# Side-chain recognition between a minibinder and a four helix bundle protein

The target was a four helix bundle protein from Gammaproteobacteria.

Target sequence: MDLVMEVYRATTGFPDTEKFGLTSQMRRAAVSVPANIAEGAGRGTDREFARFLQIARGSLFELETQNLIAKKLGLLPVSHATQDYINEVFALLSNLLKRMKLANP

Starting minibinder: SKAEEEARDDRKLKKAGKNMRKSLRDLIEAYGDPNPGSPKAIKRMKKAKKQLFKDAKEYRRLDAKVVRQFFRAMMA

Structure prediction before any mutation:
Amino acid sequence: MDLVMEVYRATTGFPDTEKFGLTSQMRRAAVSVPANIAEGAGRGTDREFARFLQIARGSLFELETQNLIAKKLGLLPVSHATQDYINEVFALLSNLLKRMKLANP
Amino acid sequence: SKAEEEARDDRKLKKAGKNMRKSLRDLIEAYGDPNPGSPKAIKRMKKAKKQLFKDAKEYRRLDAKVVRQFFRAMMA
């Protein structure tokens, strides 16, 4: 299951009135996740790495909020796989940040 | 064909996402090494970070391609 592809597929059916609103916001947040992970992994210090991981996790939180809004507006079915993927990646990023904090007191 | 290319890109993106999640998990385990200063632990950490960089970079590259393909399909 791939977060970005799921978000793009899910938002394809959104009304044109959301083209520059919820559709755009959800897609941008989804793309930001791997972009920030890659940026952080290319940095030379754990401090900078953690900073970009926190940005990526913030993007997941934003996407989760937008996903909930889309469900409440009836734009997405109540049970949609996007939330499961958000939860999995969020847990991985949170665990990694926790381990990095313990290793760099 | 274009349909075959899109299906191939889709499979590549799914695989890249799976690889990135695995490399994240491997790095979490590397940080948990009981002997963090040992040569073995240092090598494990360096390898895990290098692999995560490669996997995240590949995922980002395929992700950008998929976004462009969606825009072209919607605008056509």

All structures and binding outcomes here were predictions, with no laboratory measurement behind them.

## The binder's second helix and its surroundings

The first candidate carried F70G, which removed a binder ring that lay against target Tyr8. Compared with the parent (the best design so far, here the starting one), it was predicted to bind more weakly. It could not be placed reliably on the target, so the aromatic contact may have helped to steady this arrangement. The edit was not kept.

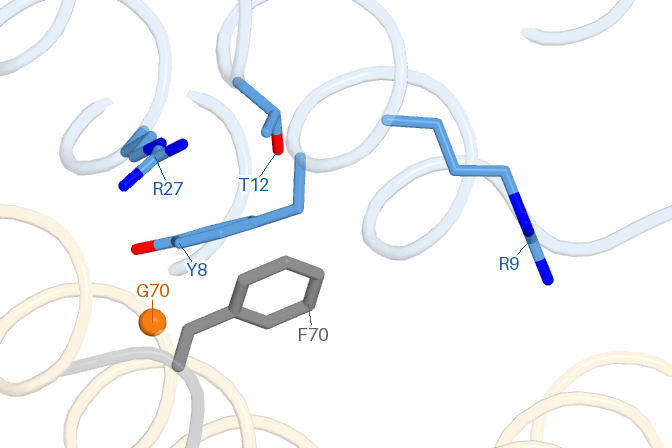
F70G near target Tyr8 and Arg27, with the old side chain in gray, the new residue in orange and the target's residues in blue. Only one of the repeated predictions is pictured each time, with dashes for its possible hydrogen bonds; the discussion ignores those that don't recur across predictions.

The next candidate combined K49E, L52K and Y59R. Binder Lys49 had formed a salt bridge with target Asp46, Leu52 had rested on target Ile37, Ala41 and Phe49, and Tyr59 had hydrogen-bonded to target Asp2 while touching Val4 and Pro34. The predicted advantage went to the parent, which stayed. No dependable binding geometry emerged. An acid facing an acid, a charge in a nonpolar patch and a lost ring could each have contributed.

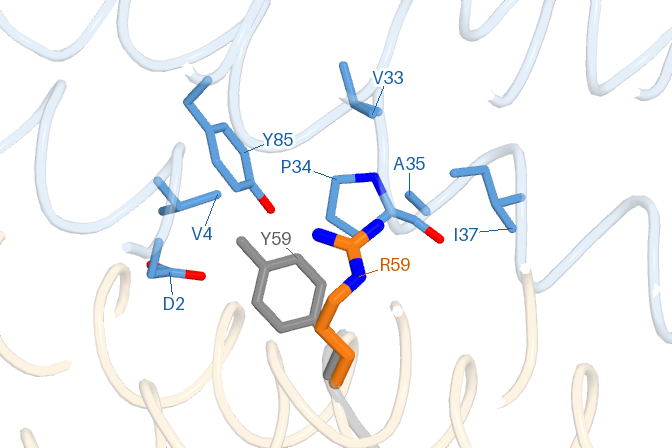
Y59R, laid onto the parent's pose, near target Asp2, Val4 and Pro34.

K14I, L52F and D63W came together. Binder Lys14 had only grazed target Asp2, Leu52 had occupied its nonpolar patch, and Asp63 had touched target Val4. The set weakened the predicted interaction and was dropped. The new contacts were uncertain, though either large ring might have crowded the second helix away from the target.

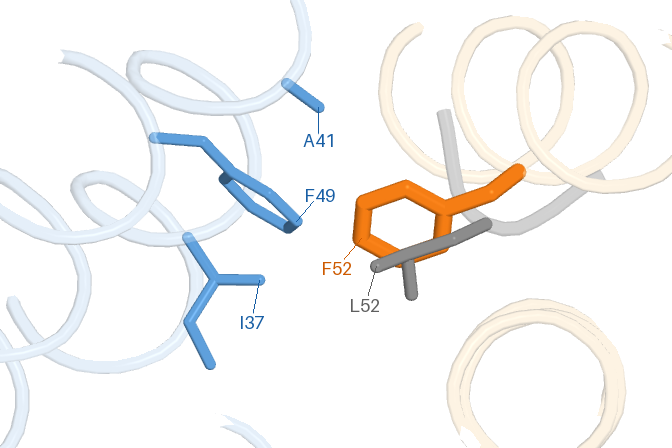
L52F beside target Ile37, Ala41 and Phe49.

R60A shortened a binder arginine that had leaned on target Ala35. This candidate was predicted to bind far more tightly than the parent, and replaced it. Ala60 touched both Pro34 and Ala35 of the target. These compact, nonpolar residues offered no partner for a charge, and a methyl group probably fitted them better than a long, flexible side chain.

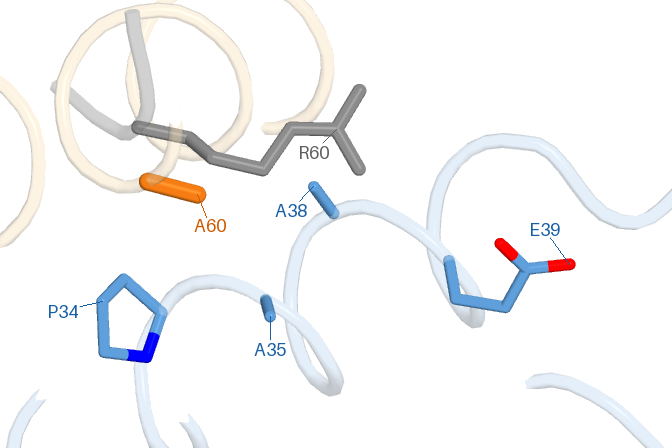
R60A beside target Pro34 and Ala35.

F70G was then applied to the new parent, in which binder Phe70 lay against target Arg27. The modelled advantage went to the candidate, and the edit was carried forward. Gly70 made no lasting target contact, so its contacts did not explain the gain. Since the same edit had been unfavorable before R60A, the ring's value apparently depended on how the rest of the helix was seated.

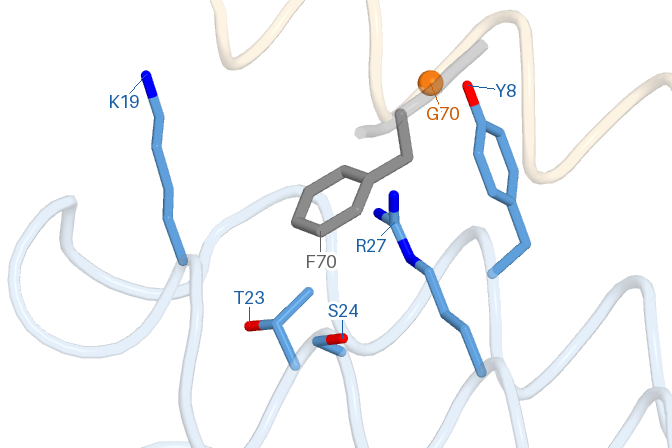
F70G near target Thr23, Ser24 and Arg27.

V66A trimmed a binder valine that had no persistent contact with the target. The edit left the predicted interaction essentially unchanged and was not adopted. Alanine likewise found no steady partner, suggesting that the position contributed little in this parent.

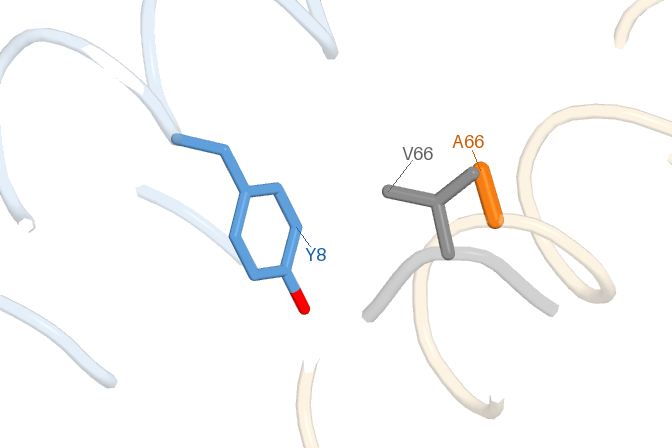
V66A near target Tyr8.

D63A replaced a binder aspartate that now touched target Val31 and hydrogen-bonded to its backbone. Predicted binding was far tighter, and the candidate became the parent. Ala63 met target Val4, as did binder Leu13, while binder Arg25 lost its salt bridge to target Glu88. Stripping water from a carboxylate beside nonpolar valines had probably cost more than the hydrogen bond repaid.

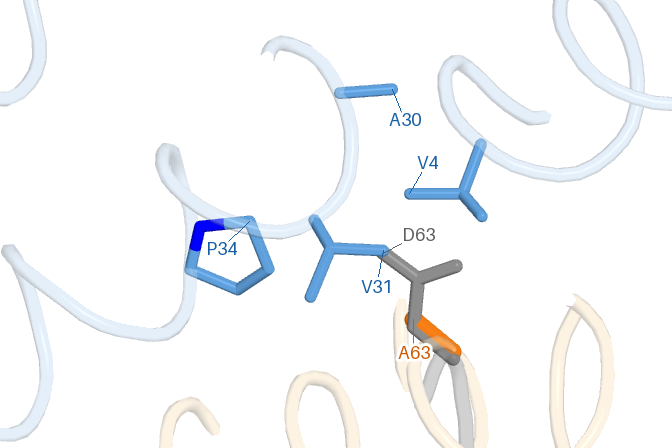
D63A among target Val4, Val31 and Pro34.

## The target's leucine patch and amino terminus

L24Y, L27Y and Y59I altered both binder helices. Leu24 had contacted target Leu92 and Leu93, and Leu27 target Phe49 and Leu96. Tyr59 had covered target Asp2, Val4 and Pro34, hydrogen-bonding to Asp2 and the Val4 backbone. The parent held a large predicted advantage and was retained. The candidate had no well-defined placement. Bulkier, more polar tyrosines may have disrupted the leucine packing, and isoleucine could not supply the hydrogen bonds of Tyr59.

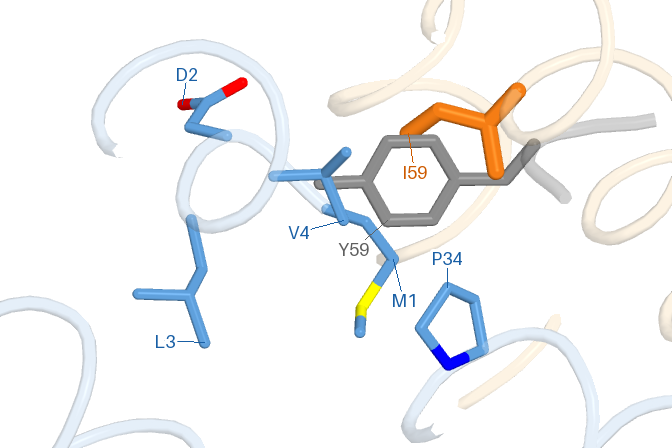
Y59I near target Asp2, Leu3, Val4 and Pro34.

Another candidate joined L13T, R21F and A56M. Binder Leu13 had touched target Val4 and Met5, and Ala56 target Ile37 and Ala38. Binder Arg21 had lain along target Leu92, formed salt bridges with Asp2 and Glu88, and hydrogen-bonded to the Met1 backbone. The combination greatly weakened the computed interaction and was discarded. With no reliable complex to inspect, lost charge pairing, reduced nonpolar contact at position 13 and crowding at position 56 all remained plausible causes.

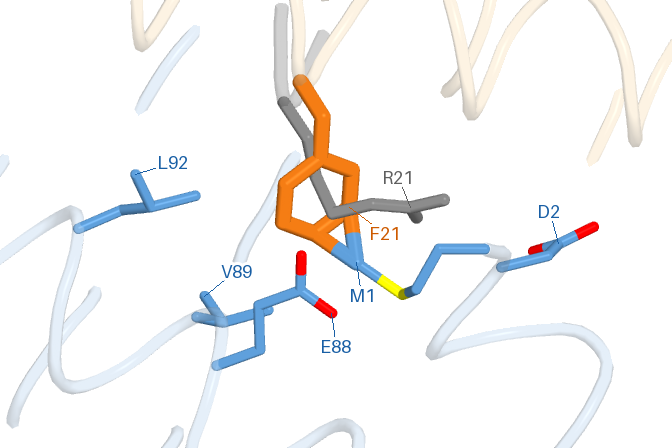
R21F near target Asp2, Glu88 and Leu92.

L13F alone enlarged the binder leucine resting on target Val4 and Met5. The candidate was predicted to bind less tightly than the parent, so leucine stayed. Phe13 reached the same residues, and the contacts gave no clear cause. A rigid, flat ring may have matched this surface less well than a branched chain.

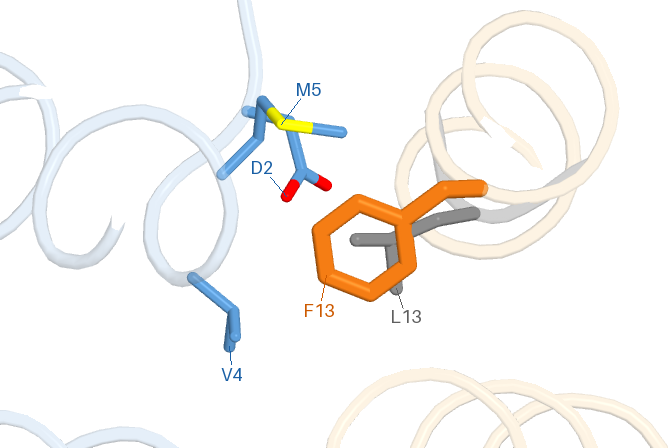
L13F beside target Val4 and Met5.

D10Q, K14V and F53H were tested as a set. Binder Asp10 and Lys14 had both touched target Met5, the lysine sitting near the like charge of target Arg9, while binder Phe53 had covered target Ala41 and Gly42. Predicted binding favored the candidate, and all three edits entered the parent.

Gln10 still touched target Met5, Val14 reached target Met1 as well as Met5, and His53 added target Ala38. Binder Tyr59 gained a hydrogen bond to the target's Leu3 backbone and Ala63 reached target Val31, although hydrogen bonds from binder Arg21 to target Met1 and binder Met74 to target Lys19 disappeared. Relief of charge repulsion and broader packing may have helped, but no single edit could be credited.

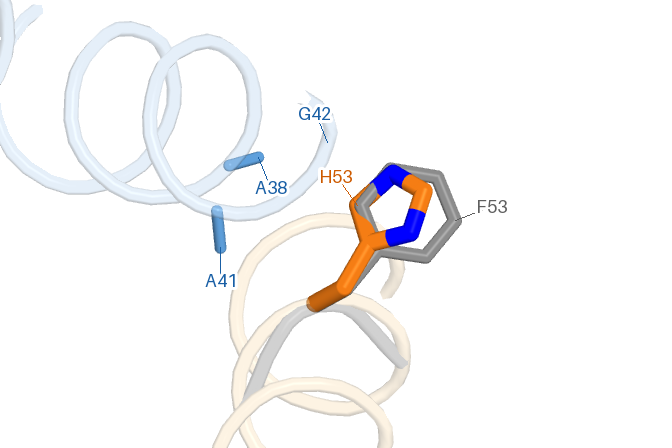
F53H beside target Ala38, Ala41 and Gly42.

## The end of the first helix and the central face

G32D added an acid where binder Gly32 had just brushed target Arg99. It made no appreciable difference to the predicted interaction, and glycine was retained. Asp32 formed a salt bridge with that arginine, but the backbone of binder Ile28 lost its hydrogen bond to the same residue. One polar interaction seemed to have been traded for another.

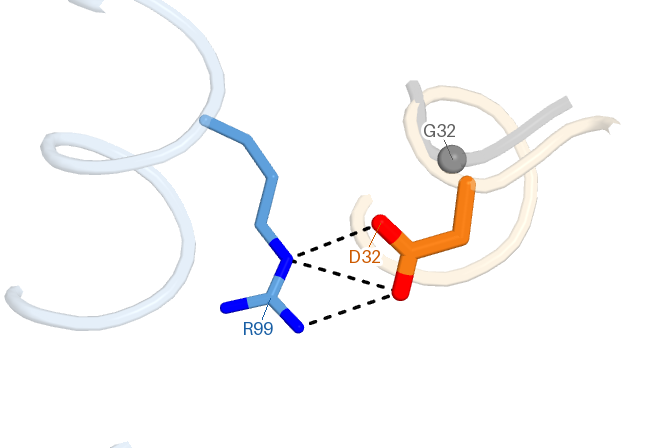
G32D beside target Arg99.

Y31L, A56S and A60L followed. Binder Tyr31 had hydrogen-bonded to target Asp46 and nestled among Leu96, Arg99, Met100 and Ala103. Binder Ala56 had faced target Ile37 and Ala38, and Ala60 target Pro34 and Ala35. Predicted binding was far weaker than that of the parent, which stayed.

Leu31 kept only target Arg99 and Ser56 only target Ala38, while Leu60 gained no new partner. Binder Val14, Arg21 and Leu24 also lost contacts. Removing the tyrosine, adding polarity at position 56 and adding bulk at position 60 could each have loosened the fit.

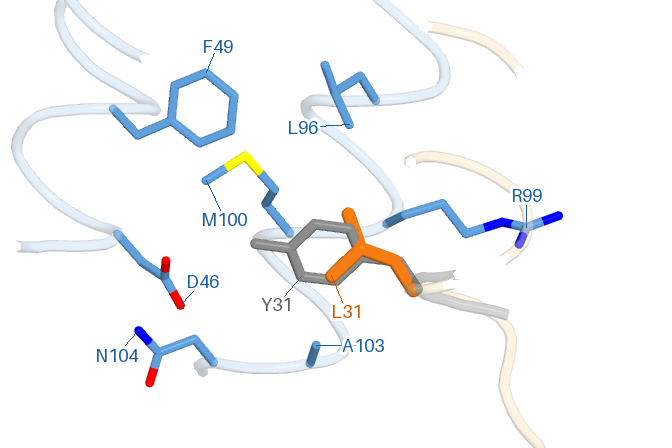
Y31L among target Asp46, Leu96, Arg99 and Met100.

R21A, L24E and L27K changed successive turns of the binder's first helix. Arg21 had paired with target Glu88 and touched Leu92, while the two leucines had covered target Leu92, Leu93, Phe49 and Leu96. The computed advantage lay heavily with the parent, and the edits were dropped. No trustworthy complex was obtained, plausibly because the set removed a salt bridge and presented charges to a hydrophobic surface.

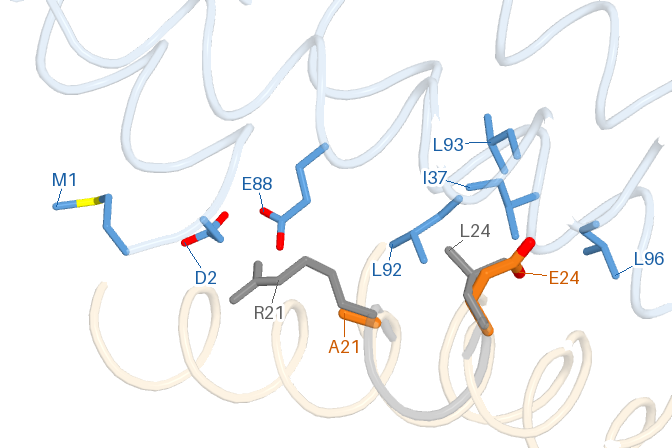
L24E and R21A, laid onto the parent's pose, near target Glu88, Leu92 and Leu93.

A63L enlarged the binder alanine lying against target Val4 and Val31. The edit sharply weakened the predicted interaction and was not kept. Leu63 touched the same valines and binder Phe71 gained target Tyr8, but binder Val14 lost target Met1 and Met5, and Tyr59 lost its bond to the target's Leu3 backbone. Leucine probably acted as a wedge. Together with D63A, this suggested that the site needed a side chain that was small as well as nonpolar.

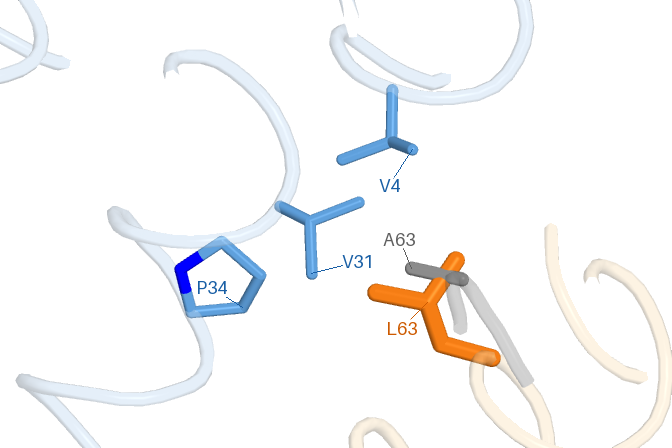
A63L beside target Val4 and Val31.

## The surface around target Ala41 and Phe49

R25Q, Y31A and L52A shortened three binder side chains. Arg25 had touched target Leu92, Tyr31 had linked target Asp46 with the surface around Leu96 and Met100, and Leu52 had covered target Ile37, Ala41 and Phe49. The candidate was predicted to bind far more weakly than the parent and was set aside.

Gln25 had no steady partner, Ala31 reached only target Arg99, and Ala52 scarcely met target Ala41. The first helix appeared to shift, with binder Gly17 and Met20 engaging target Met1 as Val14 let go. Lost packing at positions 31 and 52 was a likely cause, though the edits were not separated.

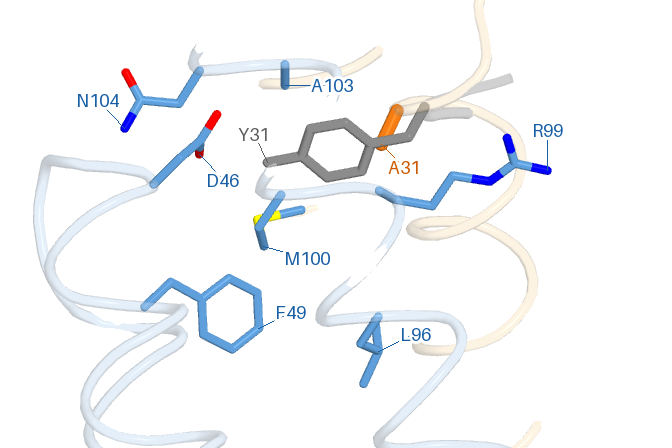
Y31A among target Asp46, Leu96, Arg99 and Met100.

H53S removed the binder ring spanning target Ala38, Ala41 and Gly42. In predicted binding, candidate and parent roughly tied, and histidine stayed. Ser53 touched only target Ala41, suggesting that the ring's wider reach added little.

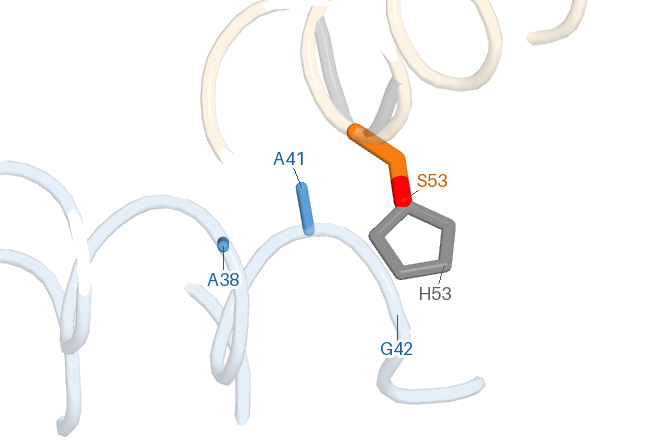
H53S beside target Ala38, Ala41 and Gly42.

L27A cut back the binder leucine contacting target Phe49 and Leu96. The edit left the modelled interaction about as strong and was not adopted. Ala27 retained target Leu96, binder Tyr31 exchanged target Ala103 for packing against Asp46 and Phe49, and binder Pro36 picked up Ala103. Neighboring residues apparently compensated for the missing bulk.

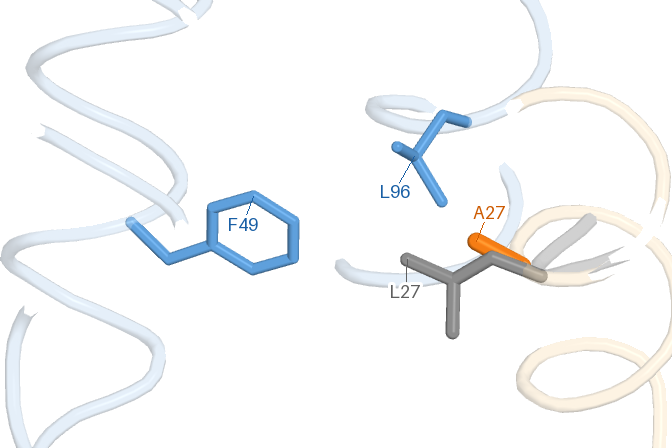
L27A beside target Phe49 and Leu96.

## The interface as a whole

The best design carried D10Q, K14V, F53H, R60A, D63A and F70G. It was predicted to bind far better than the starting design, with a confidently modelled interface.

Final sequence: SKAEEEARDQRKLVKAGKNMRKSLRDLIEAYGDPNPGSPKAIKRMKKAKKQLHKDAKEYARLAAKVVRQGFRAMMA

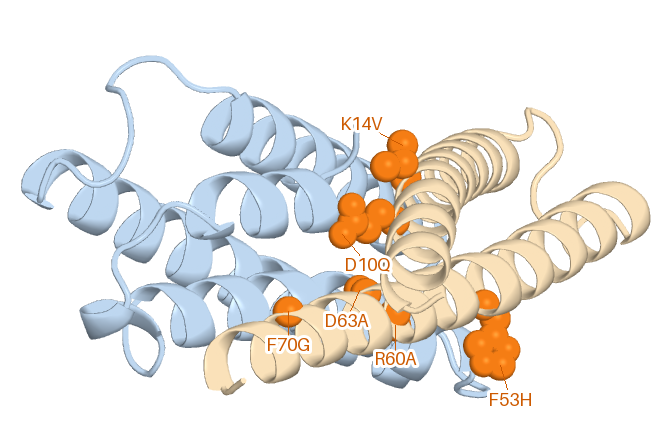
The final complex, with the target in pale blue, the binder in pale orange and the side chains that differ from the start as orange spheres.

The predictions most clearly favored small nonpolar side chains at binder positions 60 and 63, facing target Pro34, Ala35, Val4 and Val31. Alanine far outperformed arginine at the first, and both aspartate and leucine at the second. At binder position 13, leucine was preferred to phenylalanine.

Evidence from combined edits also favored keeping aliphatic Leu24 and Leu52 and a small Ala56 on the binder, along with residues that paired packing with a polar bond: Arg21 with target Glu88, Tyr31 with target Asp46, and Tyr59 with target Asp2. Binder Lys49 supplied another complementary charge, and uncharged residues at positions 10 and 14 belonged to a favorable set.

Binder positions 27 and 53 tolerated smaller residues, a salt bridge from position 32 brought no predicted gain, and glycine at position 70 helped only after R60A. Overall, the predictions favored keeping charges off the target's hydrophobic patches, preserving both tyrosines, and avoiding extra bulk where the helices approached closely.